# Substitutions in a minibinder against a TonB C-terminal domain-containing protein

The target was a TonB C-terminal domain-containing protein from Spirosomataceae.

Target sequence: MKSSFLFLRWLRTLANIACLATLSLTATAQKMPKQTYPGRYYTSVEKLAEFPGGRDAMLRFMADHIEYPSALDRMKYKTGPMKVRFIVAPDGKLYDITVDSAPVRKVEAQRGMDDYIISIIHAIEIMPRWQPARLNGQPVAQLYTVPIQVVE

Starting binder, 93 residues: MEPILKFFDPDNIEEEAKDLLQSLLDYLKNENDELSGAEIAREILESMSEEELKEEFREFLDWYFGDAPEADEEYIEEFVDFLVEEVKRVAEE

Structure prediction before any mutation:
């Protein structure tokens, strides 16, 4: 029956959704990141780290400085969900910038995805100093996560 | 139209769930665009129970949001409910 091929593809599709949930691979392909952060950092804090001007200003900054590669657009490739993570140090400098993405579904899209990830990392690298997170009144390092996606 | 970078808005959970599902459906079509989003949604609903689907979405959202403090357990469960409702809505198209 025709649905046999579709069923097998759906089993593959369902497995890929589950794989997205367990994705741990970081793609930081072209630029050496700044030094890794050498100290303790937290995922839970009392006062969150903050971009100058707040979350809306951060999102506008990222939108202004991230470039979507024309190669992906020309292919009509759909990137899937992505996130960027970085450590906001107590002095407001950013470290350990990592972009996580859904697995690349077409080998032809890999170079374009690499370029996209580089653009995201660059946008984070050129950010002004942040106001650091606080725990017990003291500035601390915080792991910060920004989920992102592309709409058309 | 040029693609637009979109960031998660924690204050608009229903719209964010709709956008995220559309992004997932589009991503799944990269290898073969013969299927519509509705066809994919129907096959998902036929291949797993609602409880199984909620567990898959929960696991995915745990990855997607990571340690973001805005996305606590209660928020994730509400987001999962919106995602399931959206799959059902898309399946009717």
């Amino acid at each position: 029956m025709k649905s046999s091929f579709l069923f097998l593809r759906w089993l593959r599709t369902l497995a890929n959704i589950a794989c997205l949930a367990t994705l741990s691979l970081t793609a930081t392909a072209q630029k050496m990141p700044k030094q890794t952060y050498p100290g303790r950092y937290y995922t839970s804090v009392e006062k969150l780290a903050e971009f100058p001007g707040g979350r809306d200003a951060m999102l506008r900054f990222m939108a202004d400085h991230i470039e979507y590669p024309s190669a992906l657009d020309r292919m009509k490739y759909k990137t899937g969900p992505m996130k960027v993570r970085f450590i906001v140090a107590p002095d407001g400098k950013l470290y350990d910038i990592t972009v996580d993405s859904a697995p690349v579904r077409k080998v032809e899209a890999q170079r374009g995805m690499d370029d996209y990830i580089i653009s995201i990392i660059h946008a984070i690298e050129i950010m002004p100093r942040w106001q650091p997170a606080r725990l017990n009144g003291q500035p601390v390092a915080q792991l910060y996560t920004v989920p992102i996606q592309v709409v058309e | 139209m040029e693609p637009i970078l979109k960031f998660f808005d924690p204050d608009n959970i229903e719209e964010e769930a709709k956008d995220l599902l559309q992004s997932l459906l589009d991503y799944l079509k990269n290898e073969n665009d013969e299927l519509s989003g509705a066809e994919i949604a129907r096959e998902i609903l036929e291949s797993m129970s609602e409880e199984e689907l909620k567990e898959e979405f929960r696991e995915f959202l745990d990855w997607y949001f990571g340690d973001a403090p805005e996305a606590d357990e209660e928020y994730i469960e509400e987001f999962v409910d919106f995602l399931v409702e959206e799959v059902k809505r898309v399946a009717e198209e």

None of these binders was made or assayed; all structures and binding effects are predictions.

## Ile40His/Glu56Ile/Tyr64Val/Asp67Tyr

Introduced into the starting binder, Ile40His/Glu56Ile/Tyr64Val/Asp67Tyr compromised predicted affinity. Binder Tyr64 had packed against target Pro81 and Pro147 and hydrogen-bonded to the Ile148 backbone. The short valine only grazed those prolines and lost the bond, a plausible cause of the decline. New contacts from Ile56 to target Ile17 and from Tyr67 to target Leu143 evidently did not compensate. The starting design remained the baseline.

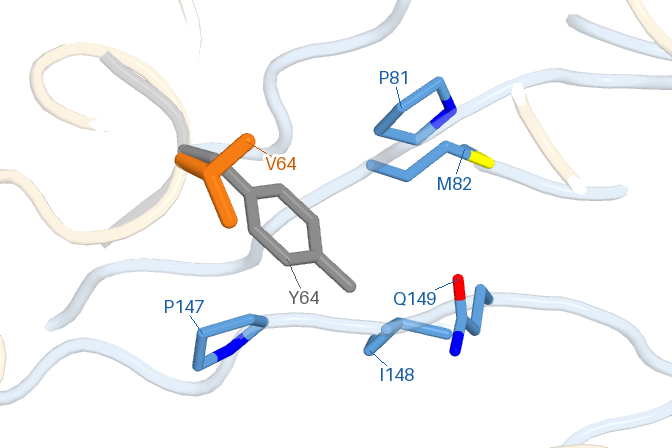
Tyr64Val near target Pro81, Pro147 and Ile148, with the old side chain gray, the new one orange and target residues blue. Throughout, dashed lines are the polar contacts of just the one model drawn; only those that persist from model to model count as bonds in the text.

## Tyr27Val/Ser47Leu

When Tyr27Val/Ser47Leu was introduced into the baseline, modelled binding weakened, and the pair was dropped. Tyr27, in the binder's first helix, had lain against target Thr79, Gly80, Ala102, Pro103 and Arg105, hydrogen-bonding to the Pro103 backbone. Valine made only glancing contacts, and the binder shifted. Losing the tyrosine's reach probably outweighed the new packing of Leu47 against target Phe7.

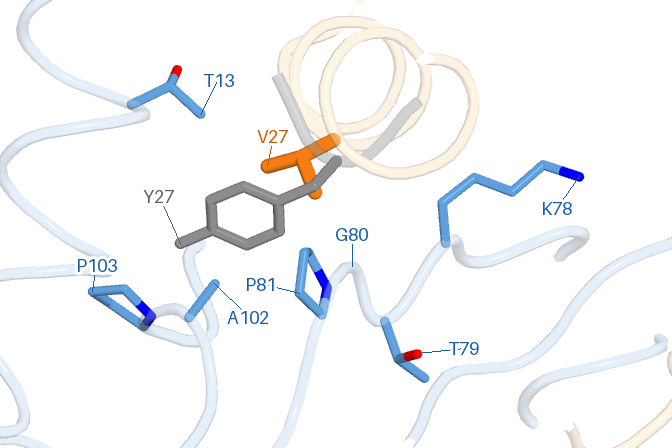
Tyr27Val near target Thr79, Gly80, Ala102 and Pro103.

## Leu35Ala/Glu43Met

After Leu35Ala/Glu43Met, the binder was predicted to bind as before, so the baseline stood. Shortening the binder's loop residue Leu35 removed packing against target Leu6 and Trp10, while Met43 in the second helix reached Trp10. One hydrophobic contact may have replaced another, or this patch may have contributed little.

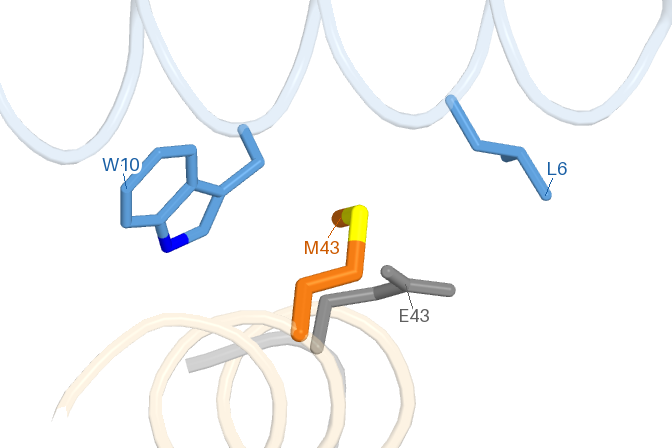
Glu43Met near target Leu6 and Trp10.

## Pro3Lys/Phe65Val

The binder bearing Pro3Lys/Phe65Val was computed to engage the target about as tightly as the baseline, which was retained. Lys3 kept the proline's contacts with target Tyr68 and Asp73 and added salt bridges to Asp73 and Glu152. Val65, however, largely withdrew from target Pro147, and binder Tyr64 lost its bond to the Ile148 backbone. Gains and losses may have cancelled.

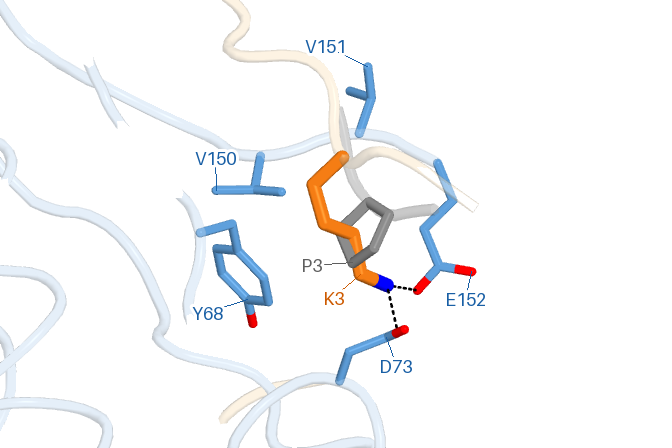
Pro3Lys near target Tyr68, Asp73 and Glu152.

## Pro3Asn/Glu59Ser

The modelled complex with Pro3Asn/Glu59Ser was about as tight as with the baseline, and neither substitution was kept. Asn3 packed against target Tyr68 and Val150 and hydrogen-bonded to Asp73; Ser59 gave up a marginal contact with target Ala21. A second polar residue at binder position 3 had thus brought no net benefit, suggesting a tolerant site.

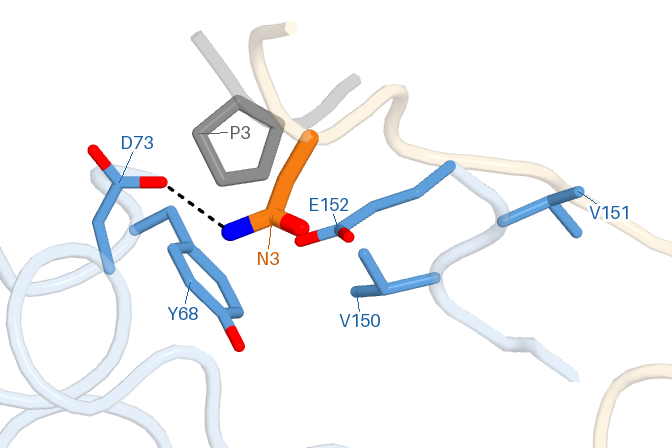
Pro3Asn near target Tyr68, Asp73 and Val150.

## Asp26Leu/Tyr27Phe/Leu28Val/Asp67Ala

After Asp26Leu/Tyr27Phe/Leu28Val/Asp67Ala, the binder showed a large loss in predicted affinity, and the variant was discarded. Phe27 still met target Thr79, Gly80 and Ala102 but, lacking a hydroxyl, made no bond to Pro103. The binder moved, Val28 met target Leu6 and Phe7 instead of Thr13, and binder residues 27, 30 and 31 all lost packing against target Arg105. The tyrosine hydroxyl may have anchored this helix, although the other substitutions could have shared the blame.

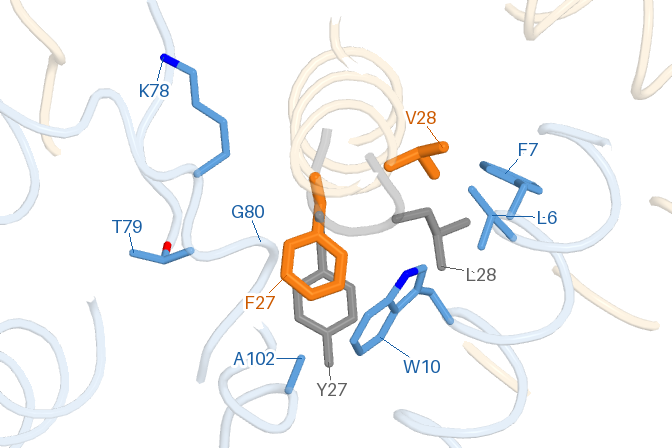
Tyr27Phe/Leu28Val near target Leu6, Phe7, Trp10, Thr79, Gly80 and Ala102.

## Leu5Ala/Asn30Phe/Ile40Ala/Asp67Ile

Introducing Leu5Ala/Asn30Phe/Ile40Ala/Asp67Ile lowered computed affinity and left the baseline in place. On the binder's strand, Ala5 lost the leucine's packing against target Ile66 and Ile148. Phe30 stayed beside target Tyr77, Lys78 and Arg105, but the hydrogen bonds from this position to Lys78 and Lys106 disappeared. Either loss could explain the result, which came with a change of pose. Ile67 gained target Leu143, and Ala40 made no lasting contact.

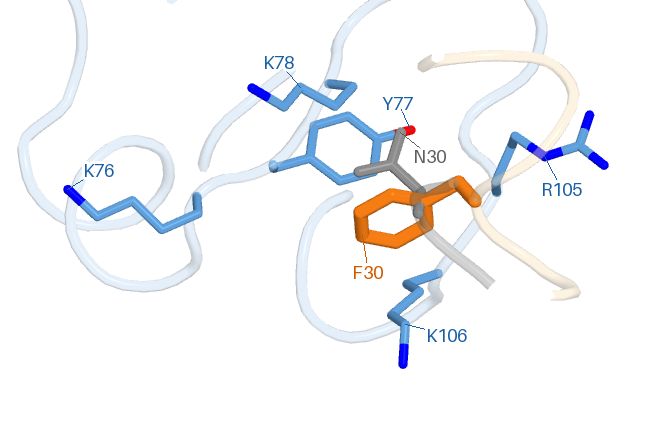
Asn30Phe near target Tyr77, Lys78, Arg105 and Lys106.

## Leu5Asn/Asn32Ala

When Leu5Asn/Asn32Ala was introduced, predicted binding was essentially unchanged, and the pair was not adopted. Asn5 left target Ile148 but hydrogen-bonded to Tyr116 and the Ile66 backbone. Binder position 32 had no steady contact before or after. Polar bonds apparently could stand in for the leucine's packing, an option alanine had lacked.

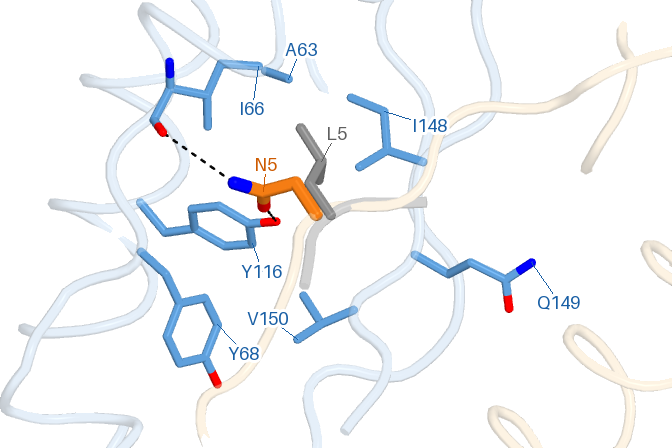
Leu5Asn near target Ile66, Tyr116 and Ile148.

## Ser23Thr/Glu31Asp

After Ser23Thr/Glu31Asp, the binder was expected to bind more tightly, and this variant became the baseline. In the first helix, Ser23 had only brushed target Gly80, Pro81 and Gln149. Threonine, with its extra methyl group, packed against the first two and hydrogen-bonded to Gln149. Asp31 kept the salt bridge to target Arg105 and added one to Arg9. Both changes looked favorable, but their effects were not separated.

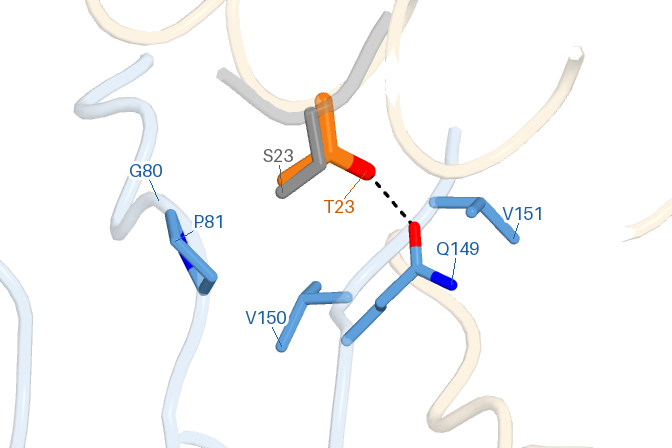
Ser23Thr near target Gly80, Pro81 and Gln149.

## Glu59Lys/Tyr64Arg

The binder bearing Glu59Lys/Tyr64Arg engaged the target less tightly than the new baseline in the prediction, and was set aside. Arg64 hydrogen-bonded to target Gln149 and the Met82 and Ile148 backbones but no longer packed against Pro81. Lys59 reached target Ala21. As with Val64, the outcome suggested that covering Pro81 mattered, and extra hydrogen bonds did not appear to replace it.

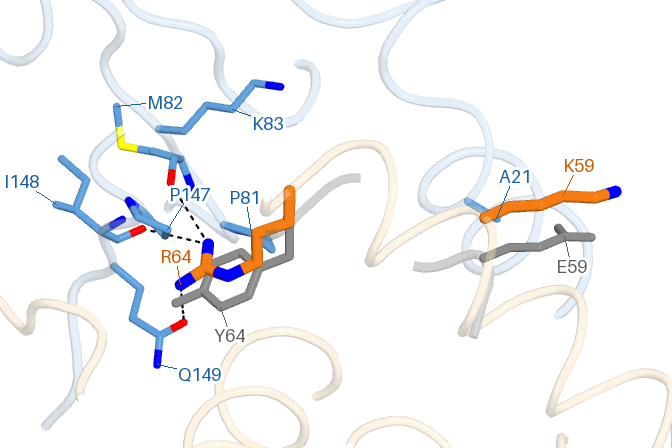
Glu59Lys/Tyr64Arg near target Ala21, Pro81, Met82, Ile148 and Gln149.

## Phe7Gly/Pro10Leu/Leu35Met/Tyr64Leu

The complex with Phe7Gly/Pro10Leu/Leu35Met/Tyr64Leu was predicted to be about as tight as with the baseline, which stayed. Leu64 lost the bond to target Ile148 but packed against both Pro81 and Pro147, consistent with nonpolar coverage being this position's main role. Gly7 surrendered extensive packing around target Leu59, Met62, Val146 and Ile148 at surprisingly little net cost. Added contacts from binder Phe8 to target Ile148, Leu10 to target Arg55 and Met35 to target Trp10 may have compensated.

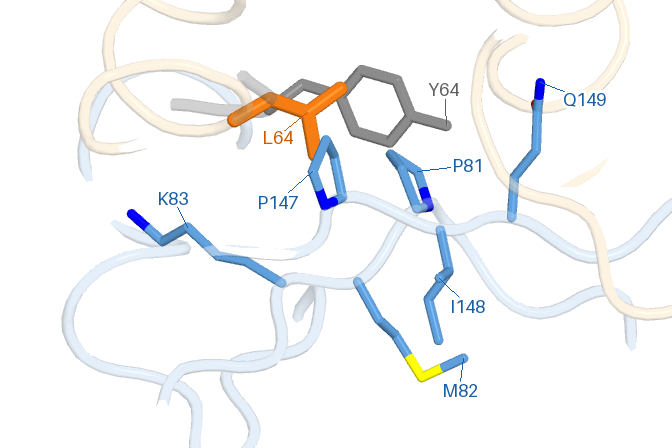
Tyr64Leu near target Pro81, Pro147 and Ile148.

## Ser47Ala/Met48Glu

After Ser47Ala/Met48Glu, the binder showed rough parity in computed affinity, and the baseline was kept. Binder Ser47 had contacted target Phe7, and Met48 had grazed target Trp10; neither replacement held a contact. Although the pose shifted, these interactions with the target's N-terminal region seemed dispensable.

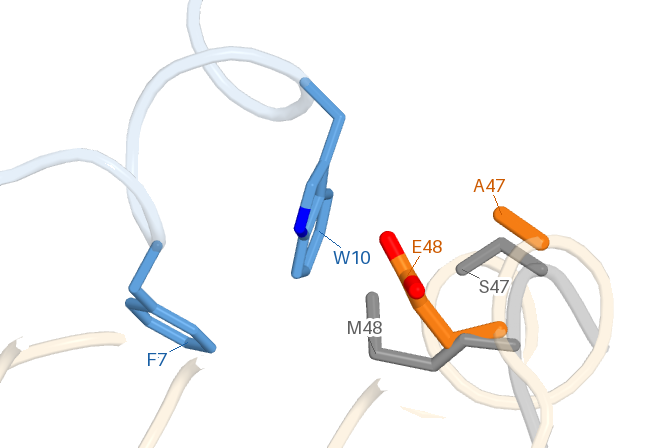
Ser47Ala/Met48Glu near target Phe7 and Trp10.

## Ile4Val/Phe60Ile

Introduced into the binder, Ile4Val/Phe60Ile improved predicted affinity and was carried forward. Val4 preserved the backbone pairing with target Val151. In the third helix, Ile60 gave up the phenylalanine's packing against target Pro81 and only skimmed Ala18, so direct contacts did not explain the gain. The binder's strand may have seated better, since its Phe7 gained a backbone bond to target Arg55 and its Phe8 one to target Pro147, although Tyr64 lost its bond to target Ile148.

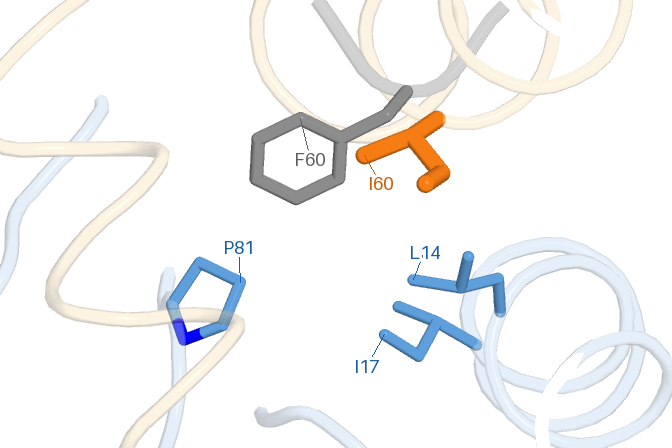
Phe60Ile near target Leu14, Ile17 and Pro81.

## Met1Asp/Phe7Ile/Asp26Glu/Ala68Val

When Met1Asp/Phe7Ile/Asp26Glu/Ala68Val was introduced into that baseline, modelled binding improved, and all four substitutions were adopted. Ile7 retained packing against target Leu59, Val146 and Ile148, while binder Leu5 took over the contact with Met62. Val68 packed against target Thr145 and Pro147, where alanine had hardly reached Thr145. Asp1 met target Glu152, Glu26 stayed against target Lys78, and binder Tyr64 bonded to target Ile148 and Gln149. A closer fit along the target's strand was a plausible, unisolated cause.

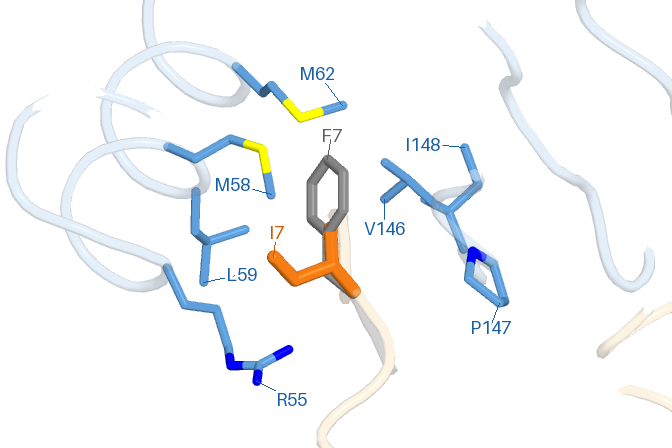
Phe7Ile near target Arg55, Leu59, Met62, Val146 and Ile148.

## Glu26Asp/Asn32Ser

After Glu26Asp/Asn32Ser, the binder was predicted to bind as before, and the baseline held. Either acid at binder position 26 packed against target Lys78, and position 32 again lacked steady contact. This suggested that Asp26Glu had contributed little to the preceding gain.

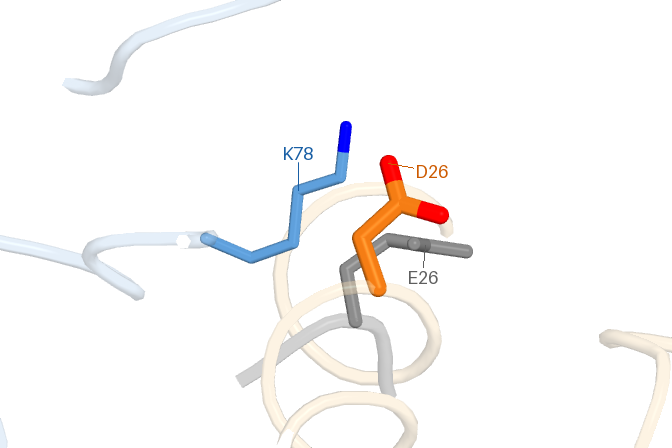
Glu26Asp beside target Lys78.

## What the predictions favor against this target

The best design carried Met1Asp/Ile4Val/Phe7Ile/Ser23Thr/Asp26Glu/Glu31Asp/Phe60Ile/Ala68Val. Its predicted binding was far better than the starting design's, with a confidently modelled interface.

Final sequence: DEPVLKIFDPDNIEEEAKDLLQTLLEYLKNDNDELSGAEIAREILESMSEEELKEEFREILDWYFGDVPEADEEYIEEFVDFLVEEVKRVAEE

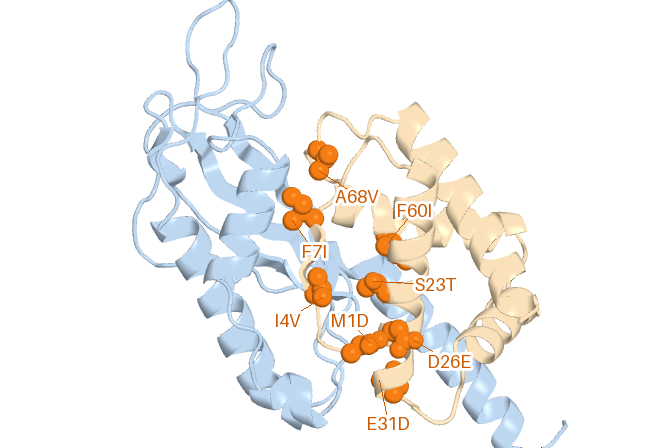
The final complex, with the target pale blue, the binder pale orange and side chains that differ from the start as orange spheres.

The predictions favored backbone pairing of binder residues 4, 6 and 8 with target Val151, Gln149 and Pro147. Beside this strand, Leu5 and Ile7 covered the hydrophobic patch around target Leu59 and Ile148, although Asn5 and Gly7 appeared in neutral variants.

In the binder's first helix, they favored Tyr27 and Asn30 bonding to the backbones of target Pro103 and Lys78, the small polar Thr23 beside target Pro81 and Gln149, and an acid at 31 facing target Arg105. Around the third helix, position 64 suited a large, mostly nonpolar side chain spanning target Pro81 and Pro147, with Val68 adding packing nearby. Binder Trp63 lay against target Lys83 but was never varied.

The changes to avoid, all inferred from combined substitutions, were replacing Tyr27, putting valine or arginine at 64, and pairing Ala5 with Phe30. Binder Asp67, which finally formed a salt bridge with target Arg85, was replaced only in variants predicted to be weaker. Substitutions at binder positions 3, 32, 35, 43 and 48 brought no predicted net gain.